# Designing a minibinder against a RimI-like acetylase

The target is a ribosomal protein S18 acetylase RimI-like enzyme from Pseudomonadota.

Target sequence: MPAEIRPALLSDIPAVFRVRTSVRENHLSIEQLSQMGITKEAVAEMIAASSCAWVAVVDYQVVGFSMIDIDEASLFAAFVLPAFAGRGLGRQLVSAAEAELFRHHSEIWLETGRETRAAGFYRSLGWGNEQDIGHLDIRLTKRRS

Starting binder sequence: MEELSIEEAFEILDRTPEGRKIRMRFQFAVLQGHSSRTPEELERELREAVAEHLRDVERERRR

A model of the two together, with the target as the first chain:
Amino acid sequence: MPAEIRPALLSDIPAVFRVRTSVRENHLSIEQLSQMGITKEAVAEMIAASSCAWVAVVDYQVVGFSMIDIDEASLFAAFVLPAFAGRGLGRQLVSAAEAELFRHHSEIWLETGRETRAAGFYRSLGWGNEQDIGHLDIRLTKRRS
Amino acid sequence: MEELSIEEAFEILDRTPEGRKIRMRFQFAVLQGHSSRTPEELERELREAVAEHLRDVERERRR
């Protein structure tokens, strides 16, 4: 089934949490997210405030999402369910996020762990200018081409 | 020793646009998660950011 990449709707929020809690890298449980202030209401507020989120849909099921902070020029989330990994969905989710960020900024950034699979993924998409920011974390940037 | 809960921190931060940015940055960090940062480290950073924010608010009030 081909994937659809589209802006997230408020009705997608339960699926966003399902995806976020189903990944192994940087895993957090529903309880941990809630204890740290990430609730369905908080995510709803983020989505309602701006065009900040996209979902990947396969066979009517949300299987991935990405989120940005437009004001800060940052990509802060991109996740795909493990069963749907390796199909280019992460790249498509990040591409949609980059397109919106670049409508507002000429240079955009993200932060991730240096030795994570995510870091390699972003480098393969053209993110670079790696800066060590401590705690084994890095900042990567990308400029509008 | 009494420490701010995350809920209390958000209540303080939500009083101003500048504080709301700090809250959102924390929420984004939690959602993304840095592989080397624990939930406990993120909470400590939030409390430090609140303290700095309150000092900034006090300085602006006195100008």
């Amino acid at each position: 089934m081909p994937a659809e990449i589209r802006p997230a709707l408020l009705s997608d929020i339960p699926a966003v949490f399902r995806v976020r809690t189903s990944v192994r890298e940087n895993h957090l449980s529903i309880e941990q997210l809630s204890q740290m202030g990430i609730t369905k209401e908080a995510v709803a507020e983020m989505i309602a405030a701006s065009s900040c989120a996209w979902v990947a849909v396969v066979d009517y099921q949300v299987v991935g999402f990405s989120m940005i902070d437009i004001d800060e020029a940052s990509l802060f989330a991109a996740f795909v369910l493990p069963a749907f990994a390796g199909r280019g969905l992460g790249r498509q989710l990040v591409s949609a996020a980059e397109a919106e960020l670049f409508r507002h900024h000429s240079e955009i950034w993200l932060e991730t762990g240096r030795e994570t699979r995510a870091a390699g993924f972003y480098r393969s998409l053209g993110w670079g200018n790696e800066q060590d920011i401590g705690h084994l974390d890095i900042r990567l940037t990308k400029r509008r081409s | 020793m009494e420490e701010l809960s995350i809920e209390e921190a958000f209540e303080i931060l939500d009083r101003t646009p500048e504080g709301r940015k700090i809250r959102m940055r924390f929420q984004f960090a939690v959602l993304q998660g840095h592989s080397s940062r624990t939930p406990e480290e993120l909470e400590r950073e939030l409390r430090e950011a609140v303290a700095e924010h309150l000092r900034d608010v006090e300085r602006e009030r006195r100008r």

However plausible they look, the structures and binding effects here are computed, not measured.

## 1. Phe26Tyr

Binder Phe26, in helix 2, rests against target Met36. Predicted affinity after Phe26Tyr is essentially unchanged, so the parent sequence stays.

The tyrosine keeps that packing and adds a hydrogen bond to the Met36 backbone. Losses elsewhere may offset this: binder Ile6 leaves Met36, and binder Arg37 loses its salt bridge to target Asp137.

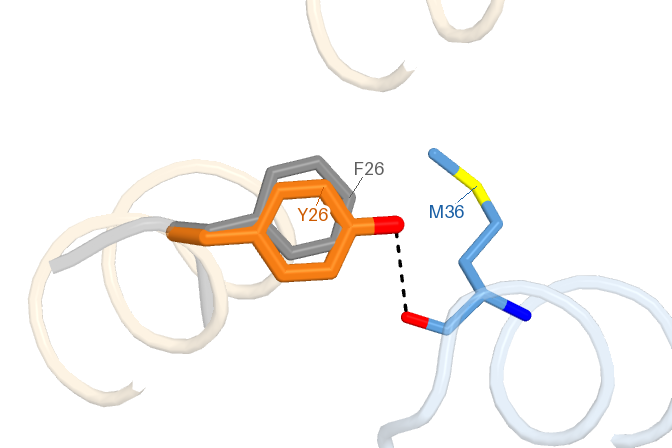
Phe26Tyr beside target Met36, with the old side chain in gray, the new one in orange and the target in blue. Dashes in these pictures mark polar contacts in a single prediction; the text follows the consensus of the predictions, so the two can differ.

## 2. Leu31His

Binder Leu31, in helix 2, nestles against target Ile38 and Phe76, and its backbone hydrogen-bonds to target Arg20. Of the parent sequence and the Leu31His variant, the better predicted binder is the parent.

The variant cannot be placed reliably on the target. A polar imidazole is probably a poor substitute for leucine among these greasy side chains.

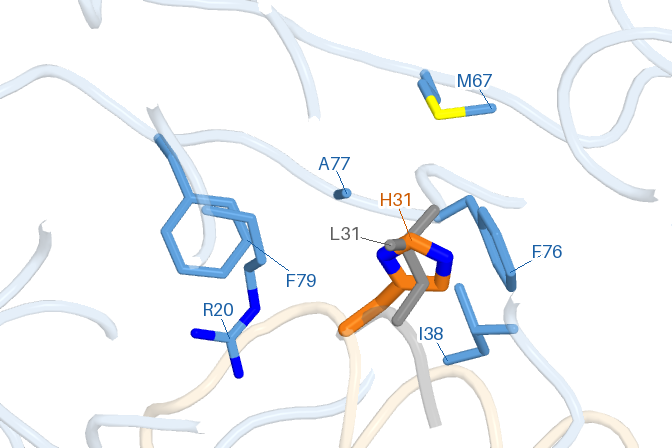
Leu31His with target Arg20, Ile38 and Phe76.

## 3. Gln27Trp

Binder Gln27, in helix 2, hydrogen-bonds to the backbone of target Gly37 and touches target Ile38 and Met46. When Gln27Trp is introduced, the modelled complex is about as tight as before, and the mutation is not kept.

Tryptophan preserves those interactions and reaches target Ala42, while binder Phe28 loses touch with Met46. It looks like an even trade.

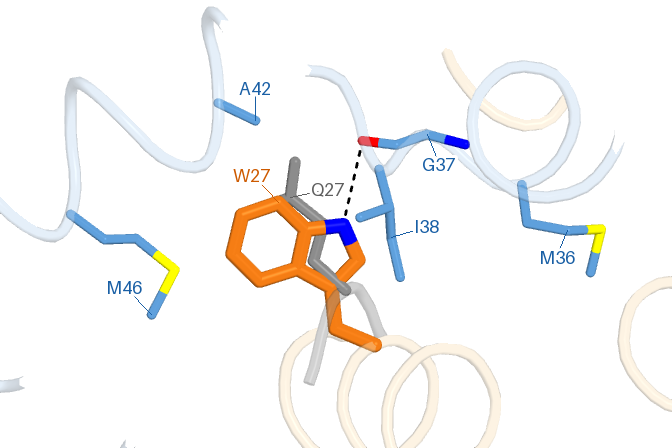
Gln27Trp with target Gly37, Ile38, Ala42 and Met46.

## 4. Ser36Asn

Binder Ser36, in the loop after helix 2, hydrogen-bonds to target Asp137. The model says Ser36Asn leaves the interface about as strong as it was, so serine stays.

Asparagine bonds to Asp137 through both side chain and backbone, touches target Leu136 and bonds to its backbone. Such hydrogen bonds may gain little if they merely replace bonds to water.

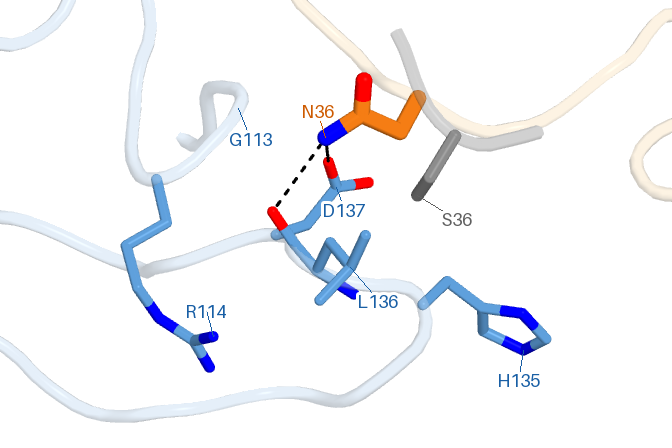
Ser36Asn with target His135, Leu136 and Asp137.

## 5. Phe28Asn

Binder Phe28, in helix 2, lies against target Met46, Asp69 and Phe76. The predicted consequence of Phe28Asn for complex formation is a gain, and this variant becomes the parent sequence.

Asparagine still touches Phe76 and now hydrogen-bonds to Asp69. Elsewhere, binder Arg25 meets target Glu72, and binder Arg37 forms a salt bridge with target Glu111. A small amide likely suits the Asp69 carboxylate better than a ring that covers it without offering a hydrogen bond.

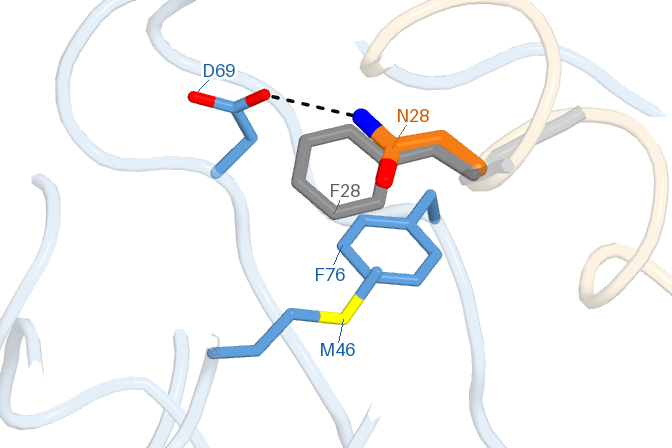
Phe28Asn with target Met46, Asp69 and Phe76.

## 6. Asn28Trp

Binder Asn28 hydrogen-bonds to target Asp69 and touches target Phe76. In Asn28Trp versus the parent sequence, the predicted advantage goes to the parent.

Tryptophan spreads over target Asp69, Glu72, Phe76 and Trp109, but the hydrogen bond disappears, as does the salt bridge from binder Arg37 to target Glu111. Broader packing apparently cannot repay those polar losses.

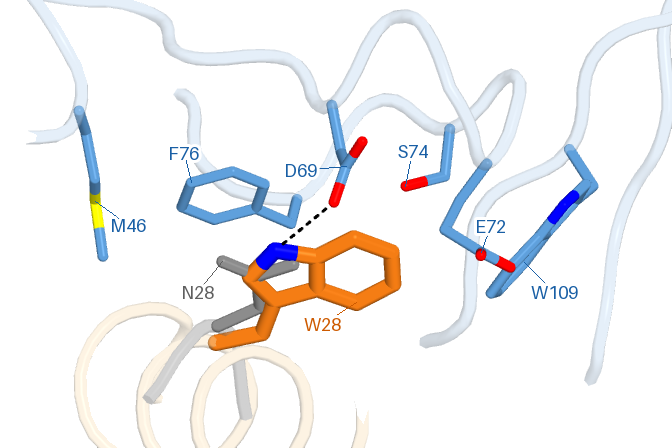
Asn28Trp with target Asp69, Glu72, Phe76 and Trp109.

## 7. Arg37Lys

Binder Arg37, in the loop, forms salt bridges with target Glu111 and Asp137 and leans on target His135. Computed affinity after Arg37Lys is about the same, and arginine is retained.

Lysine keeps only the His135 contact. This suggests that the specific salt bridges are dispensable here, at least while the positive charge remains.

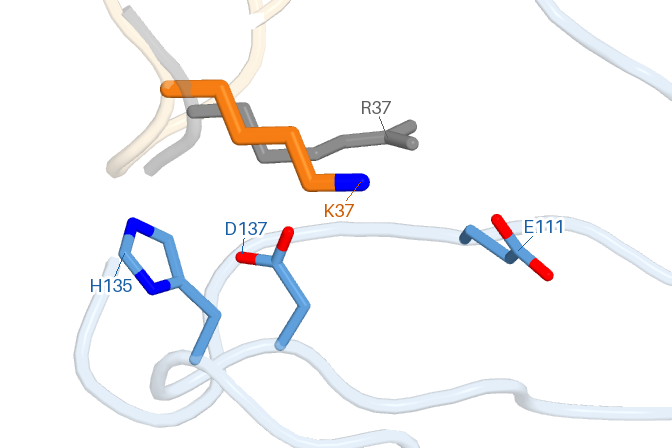
Arg37Lys with target Glu111, His135 and Asp137.

## 8. Asn28Met

This mutation replaces binder Asn28, which bonds to target Asp69 beside target Phe76, with a flexible nonpolar side chain. Between the parent sequence and Asn28Met, the parent is expected to bind better.

Methionine touches both target residues without a hydrogen bond, and binder Arg37 again loses target Glu111. Since a slimmer hydrophobe also falls short, polarity seems to matter here, beyond simply avoiding a ring.

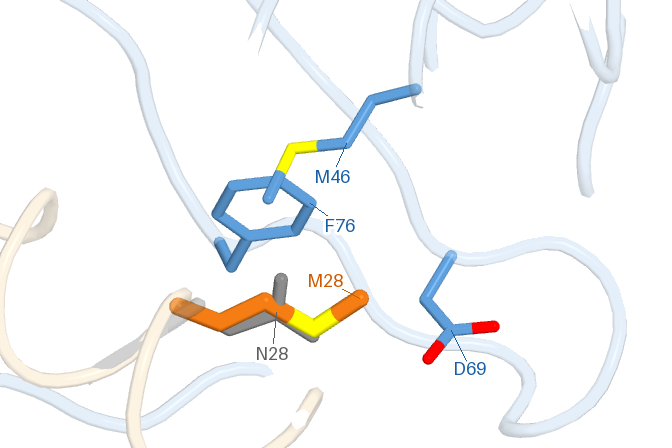
Asn28Met with target Met46, Asp69 and Phe76.

## 9. Gln27Tyr

In the current parent, binder Gln27 hydrogen-bonds to the backbone of target Gly37 and contacts target Ile38. With Gln27Tyr introduced, the predicted complex is far tighter. The parent sequence now carries Gln27Tyr/Phe28Asn.

Tyrosine gives up the hydrogen bond and settles against target Ile38 and Phe76, and the binder shifts position. Binder Arg20 pairs with target Glu72, binder Lys21 reaches target Trp109, and binder Met24 meets target Asp69, while binder Arg25 leaves Glu72.

The gain may come from this whole rearrangement as much as from the ring. Tryptophan made no difference here, but it was tested beside binder Phe28, so the two aromatics are not cleanly compared.

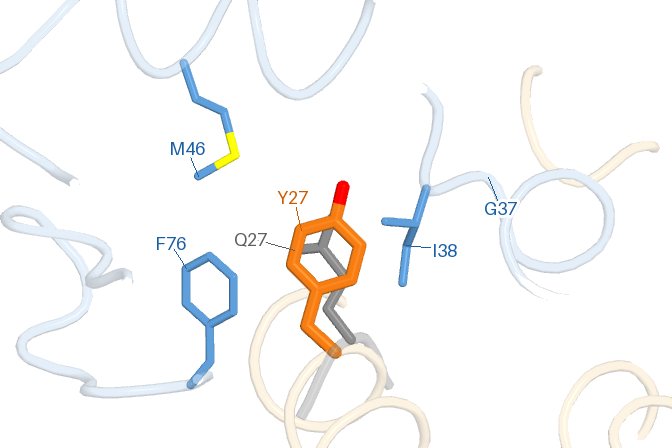
Gln27Tyr with target Gly37, Ile38, Met46 and Phe76, the old binder overlaid on the new pose.

## 10. Asn28Phe

Binder Asn28 now hydrogen-bonds to target Ser74 and the backbone of target Glu111, while still touching target Phe76. The model says Asn28Phe greatly weakens the interface, so asparagine stays.

The restored phenylalanine lies against target Asp69 and Phe76. The binder shifts again, losing the contacts its Arg20, Lys21 and Met24 had just gained. The benefit of binder Tyr27 therefore appears to depend on its small polar neighbour.

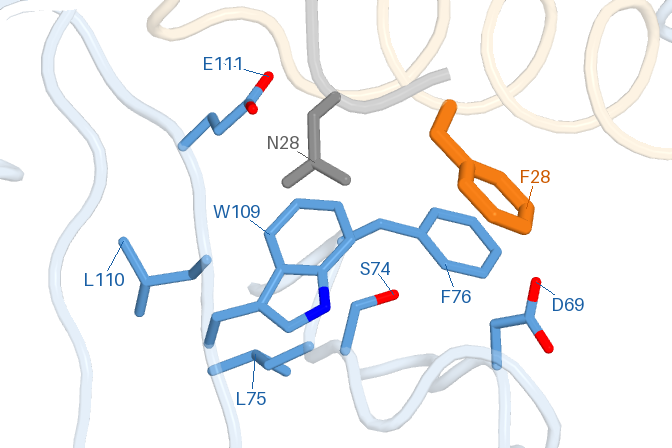
Asn28Phe with target Asp69, Ser74, Phe76 and Glu111.

## 11. Gln32Ala

Binder Gln32 ends helix 2. On the target, its side chain hydrogen-bonds to Tyr122 and the backbones of Leu75 and Glu111 and touches Phe76, while its backbone bonds to Thr112 and Gly113. For complex formation, Gln32Ala means a large predicted loss, and it is dropped.

Alanine only grazes target Phe76 and Phe79, and the binder moves. The glutamine's hydrogen bonds probably anchor the parent's binding position.

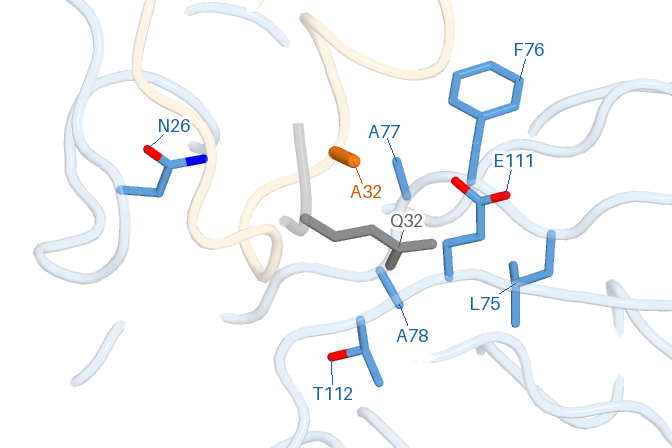
Gln32Ala with target Leu75, Phe76, Glu111 and Thr112.

## 12. His34Arg

Binder His34, in the loop, sits against target Leu136, and its backbone hydrogen-bonds to target Asp137. Set His34Arg against the parent sequence, and predicted binding favors the parent by a wide margin.

Arginine instead bonds to the backbones of target Ala78 and Gly113 and touches target Ala118. Binder Arg20 and Met24 lose target Glu72, and binder Lys21 loses target Trp109. Accommodating the longer side chain may disturb how helix 2 sits.

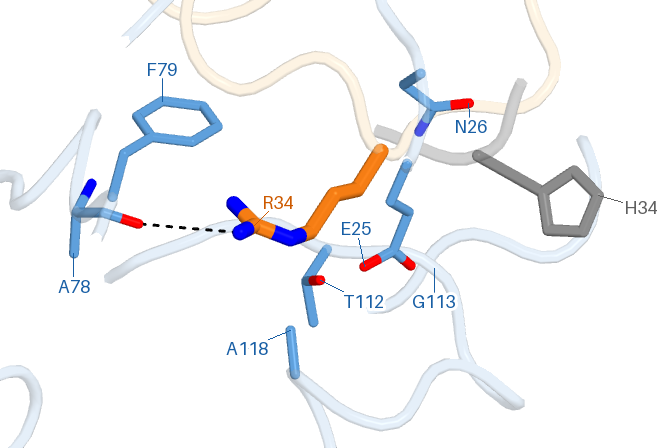
His34Arg with target Ala78, Gly113 and Ala118.

## 13. Leu42Phe

Binder Leu42, in helix 3, makes only glancing contact with target Met36. Expected affinity after Leu42Phe is sharply reduced, so leucine stays.

No dependable bound structure emerges, and so slight a contact does not explain the loss. The ring might upset the binder's own packing, but that is a guess.

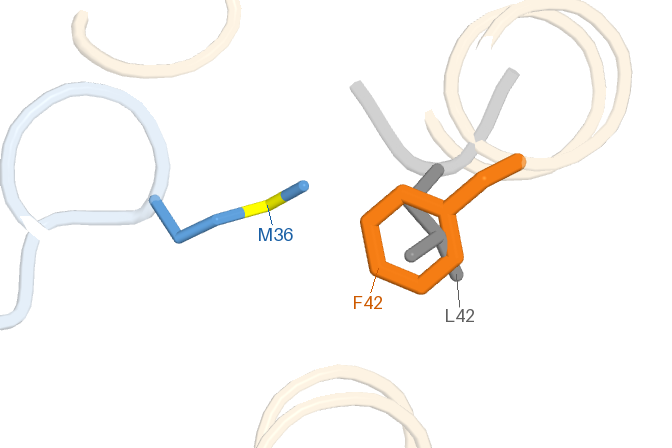
Leu42Phe with target Met36.

## 14. Leu31Phe

Binder Leu31 now fits against target Arg20, Ile38 and Phe76, with its backbone bonded to target Arg20 and Asn26. Of the parent sequence and Leu31Phe, the parent is by far the better predicted binder.

Phenylalanine keeps the packing partners and adds target Ala77, but loses those backbone bonds. Binder Gln32 also loses its bond to target Thr112. Taken with histidine, this suggests a site that needs leucine's shape as well as its hydrophobicity.

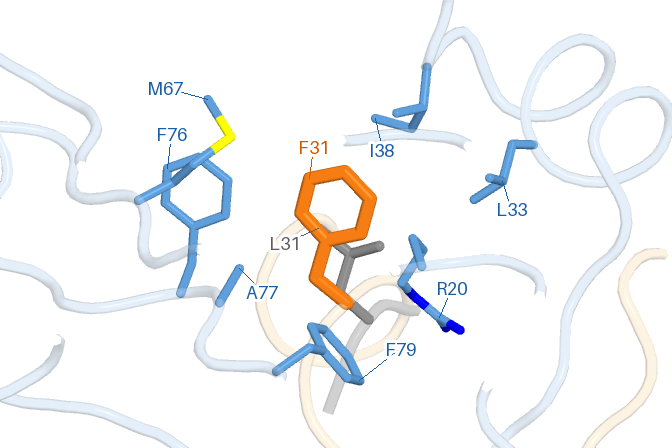
Leu31Phe with target Arg20, Ile38, Phe76 and Ala77.

## 15. Arg37Asp

In this parent, binder Arg37 touches target His135 and forms a salt bridge with target Asp137. When Arg37Asp goes in, the modelled complex is much weaker, and the parent sequence stands.

The variant's placement is too uncertain to read contacts from. Repulsion from Asp137 is a likely cause, consistent with lysine being tolerated in the earlier parent.

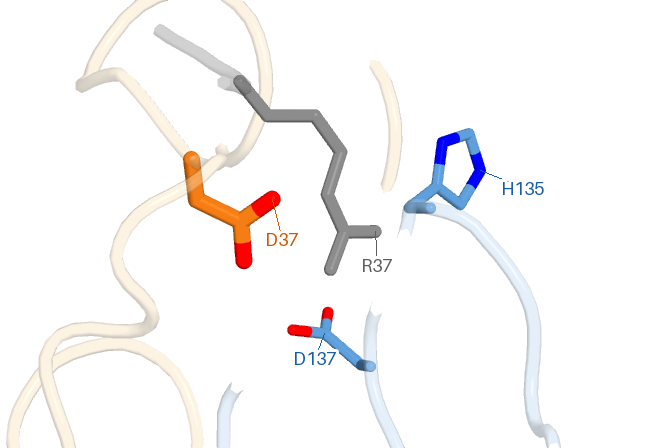
Arg37Asp with target His135 and Asp137.

## 16. Gln32Tyr

Binder Gln32 ties its amide to target Tyr122 and the backbones of target Leu75 and Glu111. According to the model, Gln32Tyr severely weakens the interface, so glutamine stays.

No trustworthy binding position is found. Tyrosine is probably too bulky, and its hydroxyl unable to reproduce the amide's bonding. Alanine's loss likewise points to a need for the amide.

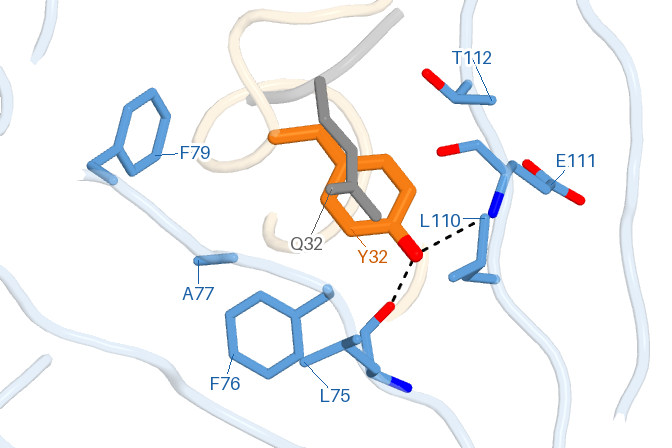
Gln32Tyr with target Leu75, Phe76, Glu111 and Thr112.

## What the target wants

The best design overall is Gln27Tyr/Phe28Asn, predicted to bind far better than the start, with a confidently modelled interface.

Final binder sequence: MEELSIEEAFEILDRTPEGRKIRMRFYNAVLQGHSSRTPEELERELREAVAEHLRDVERERRR

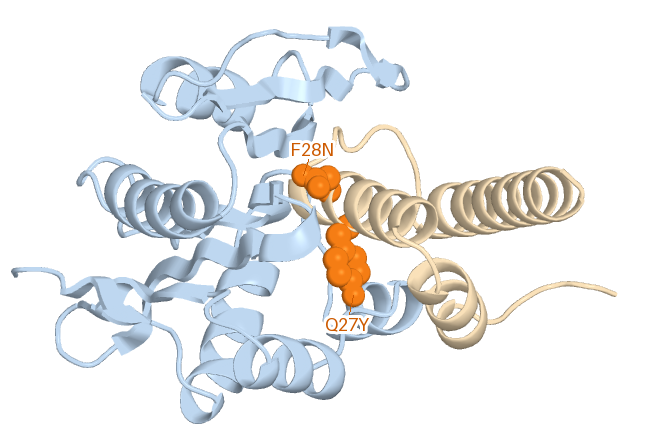
The final complex, with the target in pale blue, the binder in pale orange and the side chains changed by Gln27Tyr/Phe28Asn as orange spheres.

The predictions favor an interface carried by binder helix 2 and the following loop. Binder Tyr27 and Leu31 cover the hydrophobic patch at target Ile38 and Phe76, with an aromatic ring at the first position and a branched aliphatic side chain at the second. Beside them, the target's strands favor amides: binder Asn28 for target Ser74 and the Glu111 backbone, and binder Gln32 for target Tyr122 and the nearby backbone. In the loop, the predictions favor keeping binder His34 against target Leu136, and a positive residue at binder position 37 near target Asp137.

On the binder, they disfavor large nonpolar residues at 28, rings at 31, alanine or tyrosine at 32, arginine at 34, aspartate at 37 and phenylalanine at 42. Extra hydrogen bonds at 26 and 36 bring no predicted benefit, so judge a mutation by what it does to the whole interface as well as by the contacts it adds.